# Designing a minibinder against a Bacillales immunity protein

The target is immunity protein 50 of a polymorphic toxin system from Bacillales.

Target sequence: MQFRDLVKEVGYEISFESISEPRVDGVTLSVIVNRSENATDLLIFPHPESKVTTFQIDFPNYITYSVVYDDYTVWKDDEIYEGESFRIYKKSNYLDYVKKSFRLDQHINHYSLACFEHHIDIISTDKPIVTDITL

Starting minibinder: MDPETREFLITLVKHNAQRAAKRRIVPLSIEPSPDDPNIQELTGYFADEPDVIITVSDYIATDDLERIEAAARERRAQ

Backbone model:
């Protein structure tokens, strides 16, 4: 399964479970999210009646990321992205800031995970790797 | 309504309302509609307009209400 397959999905919501950042070499950022068509599943998870799919999403060569509690996110009308919960930006203020501030000339992408209660943004050079880790 | 159930419902209705409005909502209270037990009415204010009290409504299916209640009971028992 590729990240773009998740981007094309409609009517799914996700919740943030965890994020793991390497201390040293092996620059892979790992984000774990739960996905469901029903927000109640995400709300009550891990309750036995909750039915979610759990994904590990690895960003092998990430540059920077942010995790913001949803209460502090700001909606920007001038940004353009594909997807609902799993997003790939075409025009992004965050991406523009990173390109300028870090003086980057390589191709980089802005990926986002618009979760229940959290919003995660990741700037990376490589495509994410998606693994279904549902128990 | 017990406090754990109330918290679940506030979280759910706030989430849905914030996504629809594309604005942050600070919740104050939630109550079921007197006309329909499947409708929850959240009272609060937009974070960028704190002087104006708003009410937003959300439909929650009976099965979801029951699952929320069950999860709340389990949390209380712990």
């Amino acid at each position: 399964m590729q990240f773009r397959d998740l981007v094309k999905e409609v009517g799914y919501e996700i919740s943030f479970e965890s994020i793991s950042e390497p201390r040293v070499d092996g620059v892979t950022l790992s984000v774990i999210v739960n996905r469901s068509e029903n927000a109640t599943d995400l709300l009550i998870f891990p309750h036995p009646e909750s039915k979610v799919t759990t994904f590990q999403i690895d960003f092998p060569n990430y540059i920077t990321y942010s995790v913001v509690y949803d209460d502090y996110t700001v909606w920007k009308d001038d940004e353009i992205y594909e997807g609902e919960s799993f997003r790939i930006y075409k025009k992004s203020n965050y991406l523009d800031y990173v390109k300028k501030s870090f003086r980057l000339d390589q191709h980089i992408n802005h990926y986002s995970l618009a979760c229940f209660e959290h919003h995660i943004d990741i700037i990376s050079t490589d495509k994410p790797i998606v693994t279904d880790i549902t128990l | 309504m017990d406090p754990e159930t109330r918290e679940f419902l506030i979280t759910l209705v706030k989430h849905n309302a914030q996504r629809a409005a594309k604005r942050r909502i600070v919740p104050l209270s939630i109550e079921p509609s007197p006309d329909d037990p499947n409708i929850q009415e959240l009272t609060g204010y937009f974070a960028d307009e704190p002087d104006v009290i708003i009410t937003v409504s959300d439909y929650i299916a009976t099965d979801d209400l029951e699952r929320i209640e069950a999860a709340a009971r389990e949390r209380r028992a712990q």

All structures and binding effects described here are computed, so however plausible they seem, none is a measurement.

## The two helices and the target surface from N38 to H47

Trial 1 makes three swaps in the binder: F to L at position 8, K to R at position 22 and A to V at position 71. Predicted affinity increases, and this design becomes the incumbent, the best so far and the basis for further swaps. Each position keeps its target partners: L43 for position 8, W75 for 22, and I44 and H47 for 71. Binder R67 also gains contact with target I44. The larger valine may fill space better than alanine, but no single swap can take the credit.

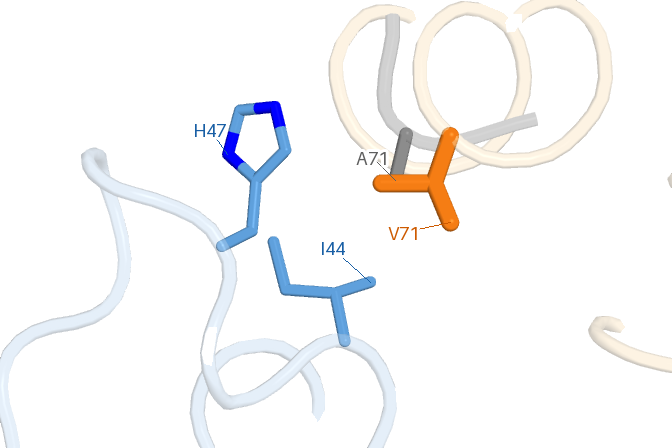
A to V at position 71 beside target I44 and H47, with the old side chain gray, the new one orange and target residues blue. Throughout, dashed lines are the polar contacts of just the one model drawn; some don't hold up in repeat predictions, and the text doesn't count them.

Trial 2 combines L to F at position 8, R to E at position 22 and D to L at position 64. Predicted binding is greatly reduced. No reliable bound arrangement emerges, so the new contacts are unknown. Leucine cannot reproduce the side-chain hydrogen bond from binder D64 to target N38, though the charge reversal beside target W75 could also contribute.

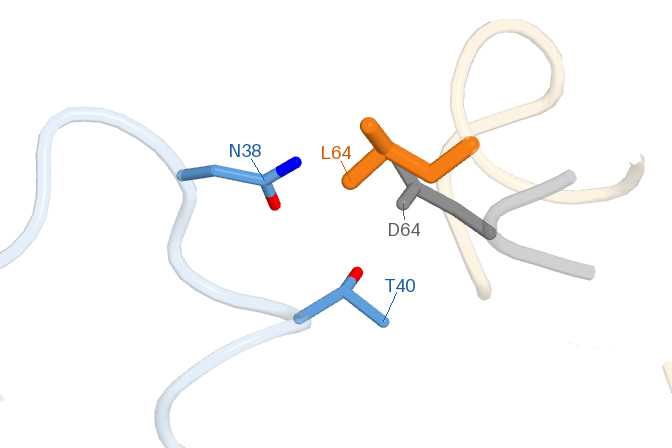
D to L at position 64, with target N38 and T40.

In trial 3, the swaps are K to R at position 14 and D to N at position 64. The variant underperforms in silico. Binder R14 forms salt bridges with target D70 and D71, where lysine reaches only D71, and binder N64 keeps the contacts with target N38 and T40. Meanwhile, binder R67 loses its hydrogen bond to the backbone of target E49. An added salt bridge does not guarantee a net gain.

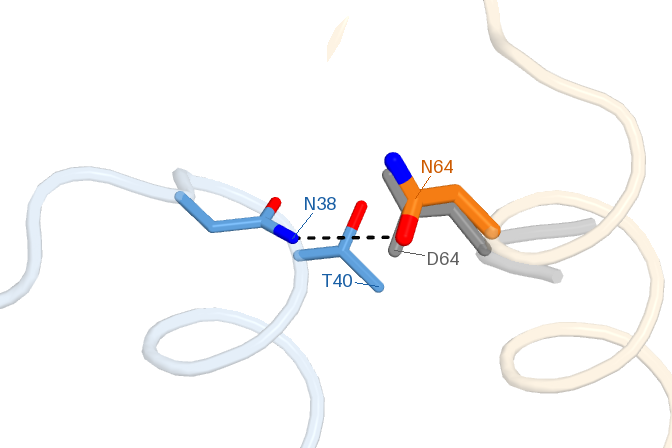
D to N at position 64, next to target N38 and T40.

Trial 4 joins D to N at position 64 with N to Q at position 16 and R to A at position 76. Predicted affinity is lower. Position 64 again keeps its partners, and position 76 has no stable contact before or after. Position 16 gives up a marginal approach to target E13 and A39, while binder L12 loses contact with target L43. These small changes do not single out a cause.

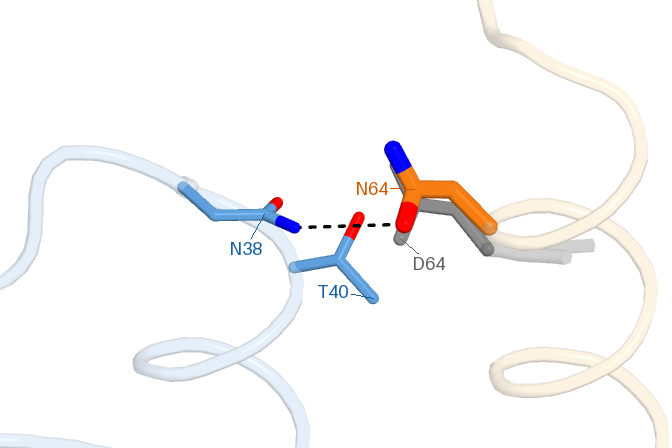
Target N38 and T40 around the swap of D to N at position 64.

Trial 5 changes only L to V at position 12, and predicted affinity decreases. Leucine lies against target A39, L43 and F116, whereas the shorter valine no longer reaches A39. A new salt bridge between binder R19 and target E13 does not compensate. The site probably suits the shape of leucine, and valine's branching near the backbone is also less favorable in a helix.

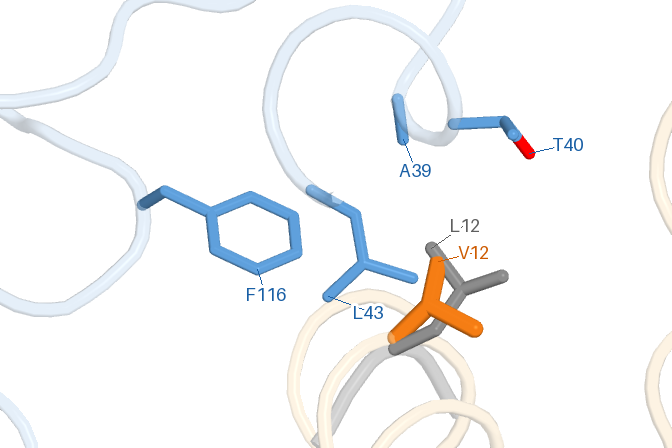
L to V at position 12, among target A39, T40, L43 and F116.

Trial 6 brings together L to M at position 12, K to R at position 14 and R to W at position 19. Predicted affinity is far lower, and the complex cannot be modelled with confidence. In the incumbent, these positions meet the target's nonpolar patch around L43, its D71 and its A114 backbone, respectively. Bulky tryptophan may be hard to accommodate, but there are no dependable new contacts to check that against.

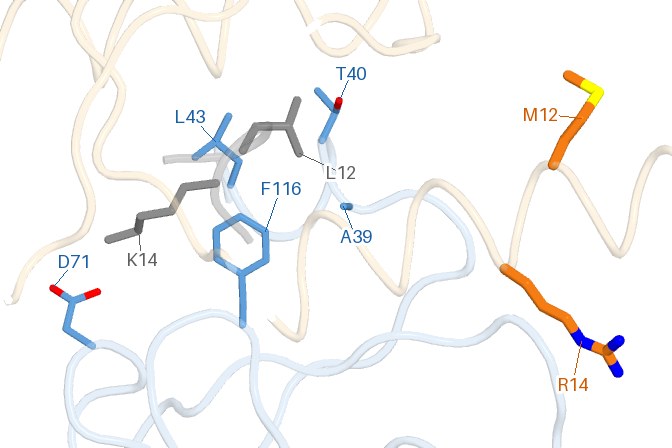
L to M at position 12 and K to R at position 14, laid onto the earlier design's pose with target A39, T40, L43, D71 and F116.

## The acidic residues around the nonpolar patch

Trial 7 swaps E to R at position 66 and R to K at position 67. The design outperforms the incumbent in silico and replaces it. Binder E66 has no lasting target contact, but R66 forms a salt bridge with target E49. Binder K67 keeps the bridge to target D41 and the packing against I44 and E49, though not the backbone hydrogen bond. Binder H15 and R19 also gain contacts with target E13, while binder T11 and L12 lose theirs with target E117 and L43, respectively. A more positive helix face plausibly suits this acidic region.

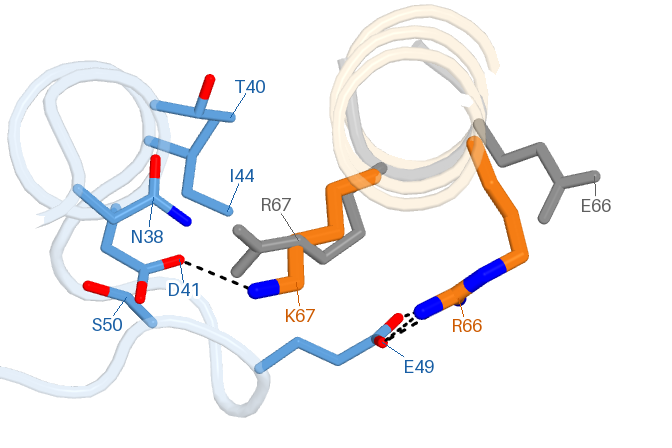
E to R at position 66 and R to K at position 67, with target residues including D41, I44 and E49.

Trial 8 pairs N to V at position 16 with R to F at position 23. Predicted affinity decreases sharply. The original side chains only graze the target, position 16 near E13 and A39 and position 23 near W75, and neither replacement makes a stable contact. Packing is lost elsewhere, between binder T11, H15 and I68 and target F116, E13 and L43, respectively. The effect may therefore be indirect, through the way the helices sit.

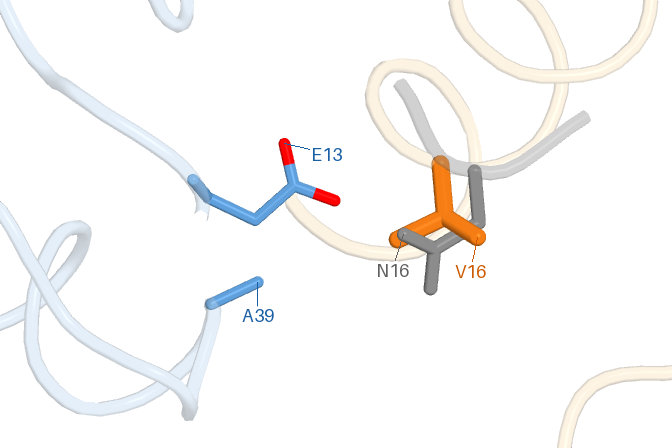
N to V at position 16, near target E13 and A39.

Trial 9 is a single swap, T to R at position 11. Predicted binding is improved, making this the new incumbent. Threonine rests against target L43 and F116. Arginine keeps L43, gives up F116 and forms a salt bridge with target E117. Its hydrocarbon stem and charged tip seem well matched to a place where nonpolar surface borders an acid, enough to outweigh a lost contact between binder I68 and target L43.

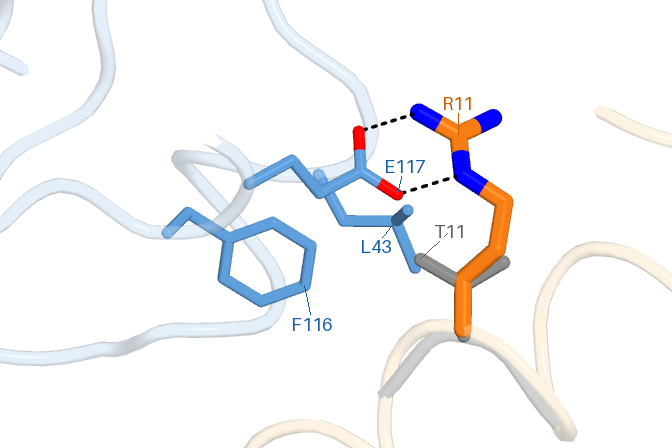
T to R at position 11, with target L43, F116 and E117.

## The surface at target N38, A39 and T40

Trial 10 introduces N to S at position 16 and D to K at position 64. Together they are expected to reduce affinity greatly. Serine loses asparagine's faint contact with target A39. Lysine lies against target N38 and T40 but lacks the hydrogen bond to N38, and binder Q18 loses its bond to target D70. These losses may outweigh the new links from binder R22 to target D77 and from binder K67 to the backbone of target E49.

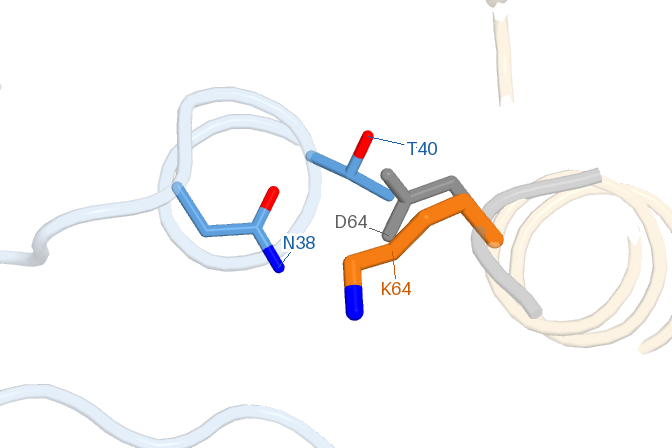
D to K at position 64, beside target N38 and T40.

With L to K at position 12, trial 11 has lower predicted affinity than the incumbent. Packing against target A39 gives way to a hydrogen bond with target T40, and binder Q18 switches its hydrogen bond from target D70 to D71. The new bond probably does not repay the cost of putting a charge near nonpolar surface.

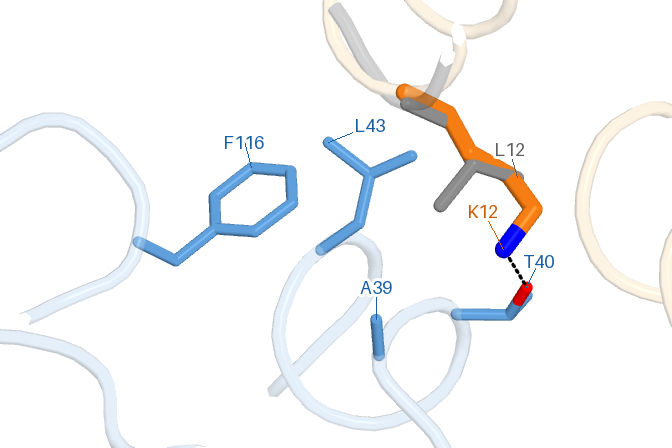
L to K at position 12, with target A39, T40, L43 and F116.

Trial 12 makes the swap of D to N at position 64 alone. Predicted binding is essentially unchanged, and the incumbent stays. Both side chains hydrogen-bond to target N38 and touch T40, suggesting that size and hydrogen bonding matter more here than negative charge. The companion swaps become likelier causes of the losses in trials 3 and 4, although those trials start from an earlier incumbent.

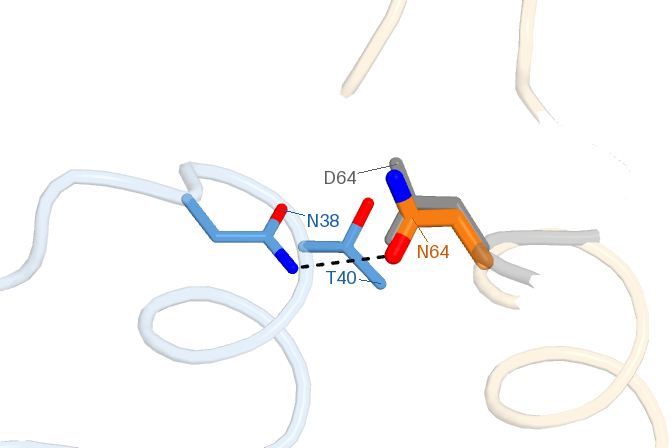
D to N at position 64, shown against target N38 and T40.

In trial 13, L to Y at position 12 reduces predicted binding. Tyrosine settles against target T40 and L43 instead of A39. Contacts gained elsewhere, including a hydrogen bond from binder D64 to target T40, do not make up the difference. Valine, lysine and tyrosine all lose A39 and all underperform in silico, which suggests that leucine has a specific fit here.

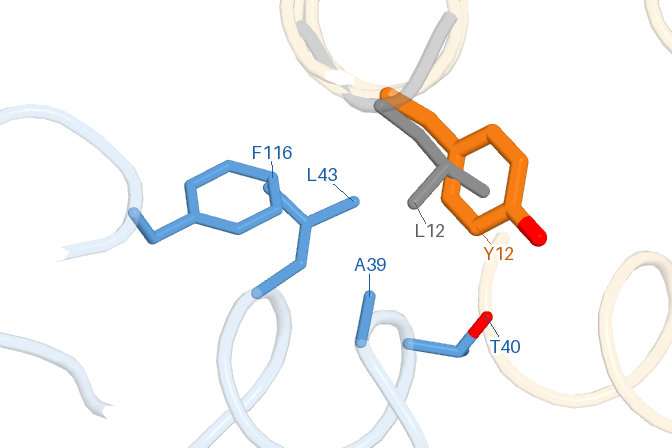
L to Y at position 12, among target A39, T40, L43 and F116.

## The first helix and its adjoining loop

Trial 14 swaps R to P at position 22. Predicted affinity stays about the same, so the swap is not carried forward. Proline lies against target W75 just as arginine does. Either side chain can offer hydrocarbon surface to the aromatic ring, so a positive charge appears unnecessary at this loop position.

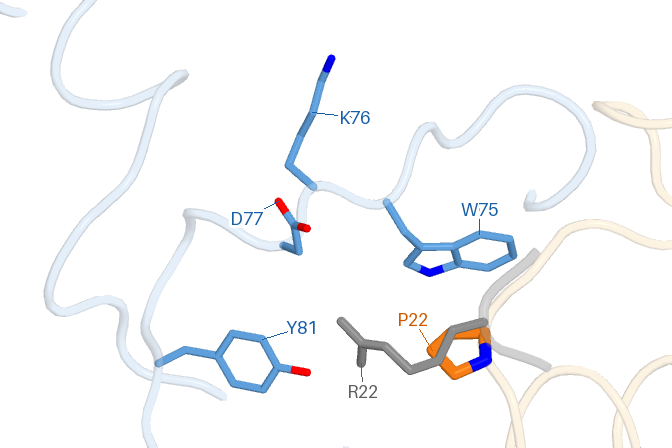
R to P at position 22, with target W75, K76, D77 and Y81.

Trial 15 combines L to P at position 8 with R to M at position 11, and predicted affinity decreases. Proline still touches target L43. Methionine contacts target L43, F116 and E117, but cannot form arginine's salt bridge. That loss is a plausible cause, as is proline's tendency to disrupt helices, and the trial cannot separate them.

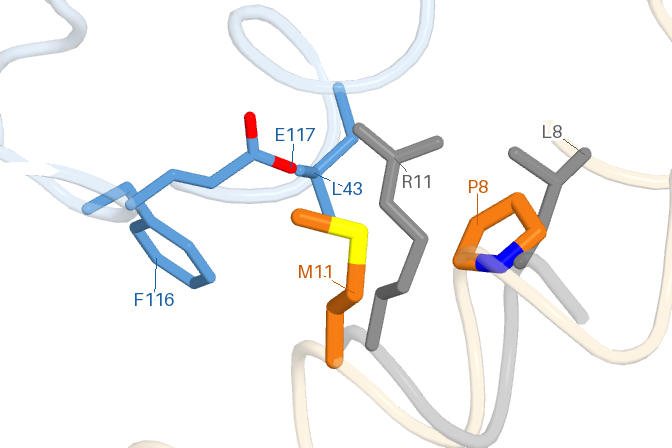
L to P at position 8 and R to M at position 11, near target L43, F116 and E117.

Trial 16 changes Q to V at position 18. The variant underperforms in silico by a wide margin. Glutamine hydrogen-bonds to target D70, which the short, nonpolar valine scarcely reaches. The binder shifts on the target, its R11 loses the salt bridge to target E117, and its D64 comes close to the like charge of target D41. The glutamine's bond thus appears to help position the whole binder.

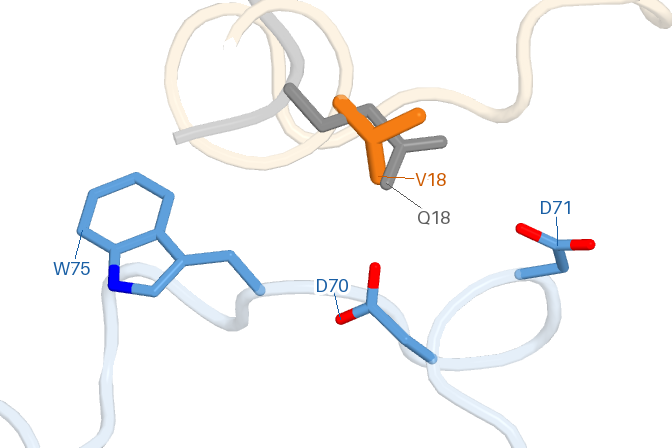
Q to V at position 18, with target D70, D71 and W75.

Trial 17 carries R to L at position 19, R to L at position 24 and V to D at position 71. Predicted binding is about unchanged, leaving the incumbent in place. Position 19 all but loses target E13. Position 24 keeps its packing against target D71 without the backbone hydrogen bond, and the binder's new aspartate still meets target I44 and H47. These positions seem tolerant, although opposing effects could be cancelling.

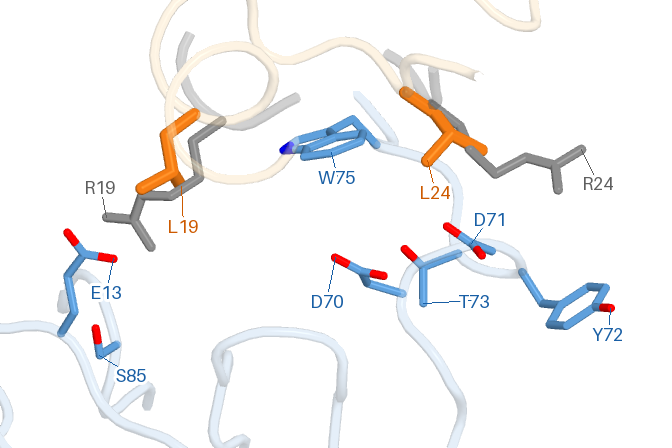
R to L at positions 19 and 24, with target residues including E13, D70, D71 and W75.

In trial 18, R to N at position 11 is expected to reduce affinity. Asparagine only brushes target L43, F116 and E117, giving up both arginine's packing and its salt bridge. Taken with the threonine and methionine variants, this suggests that the position benefits from length and positive charge together.

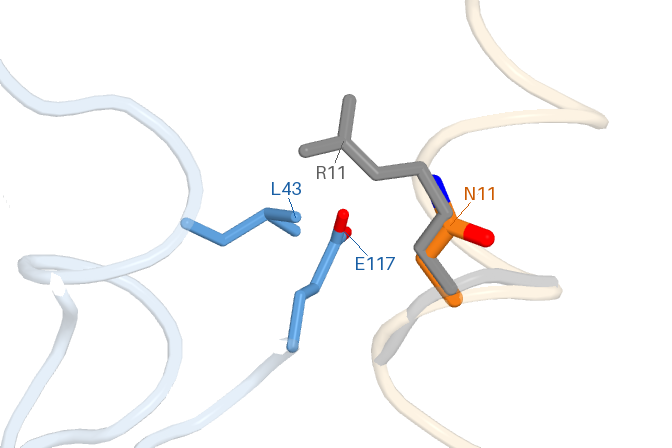
R to N at position 11, beside target L43 and E117.

Trial 19 pairs L to F at position 8 with H to Y at position 15. Predicted affinity is lower. Phenylalanine keeps the contact with target L43. Tyrosine preserves histidine's hydrogen bond to target E13 and its packing against E13 and F116, but loses the bond to the F116 backbone. Histidine's compact ring, with its two nitrogens, may suit this site better, though position 8 could share the responsibility.

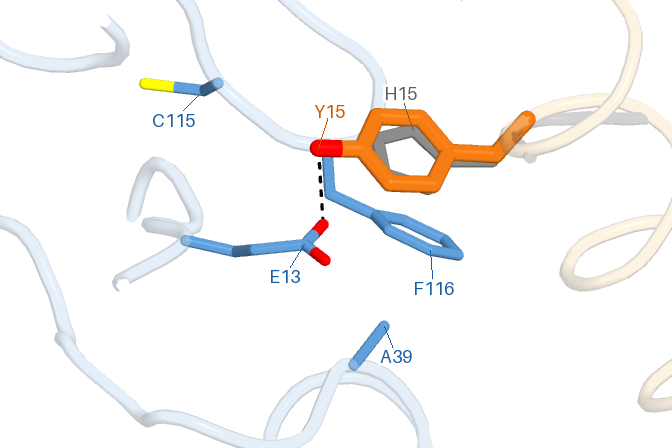
H to Y at position 15, with target E13, A39, C115 and F116.

## The interface as a whole

The best design is the incumbent from trial 9, with far higher predicted affinity than the start and a confidently modelled interface. It carries L8, R22 and V71 from trial 1, R66 and K67 from trial 7, and R11 from trial 9.

Final sequence: MDPETRELLIRLVKHNAQRAARRRIVPLSIEPSPDDPNIQELTGYFADEPDVIITVSDYIATDDLRKIEAVARERRAQ

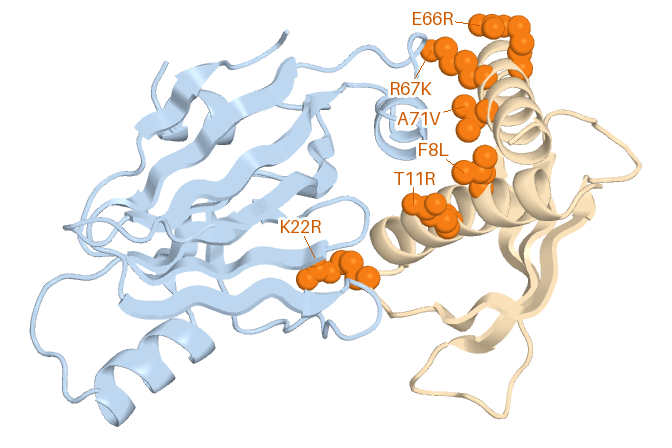
The final complex, with the target pale blue, the binder pale orange and side chains that differ from the start as orange spheres.

The predictions favor a binder that covers the target's nonpolar surface around A39, L43 and F116 while pairing with the surrounding acids. The clearest evidence, from single swaps, lies on the binder's first helix. Position 11 favors a long, positive side chain that spans target L43 and E117, position 12 favors leucine against target A39, and position 18 favors a hydrogen-bond donor that reaches target D70. Binder L8, K14 and H15 complete this face, meeting target L43, D71 and E13, respectively, although their swaps are tested only in combination.

On the second helix, the predictions favor a short hydrogen-bonding residue, aspartate or asparagine, at position 64 opposite target N38, and positive side chains at positions 66 and 67 opposite target E49 and D41. Binder position 22 accepts proline as well as arginine, and positions 19, 24 and 71 appear to allow some variety.

The swaps to avoid are those that shorten position 11, put a smaller, charged or aromatic residue at 12, or remove the hydrogen bond at 18. Leucine or lysine at 64 and replacements of binder N16 also call for caution: every variant containing one underperforms in silico, though always in company with other swaps.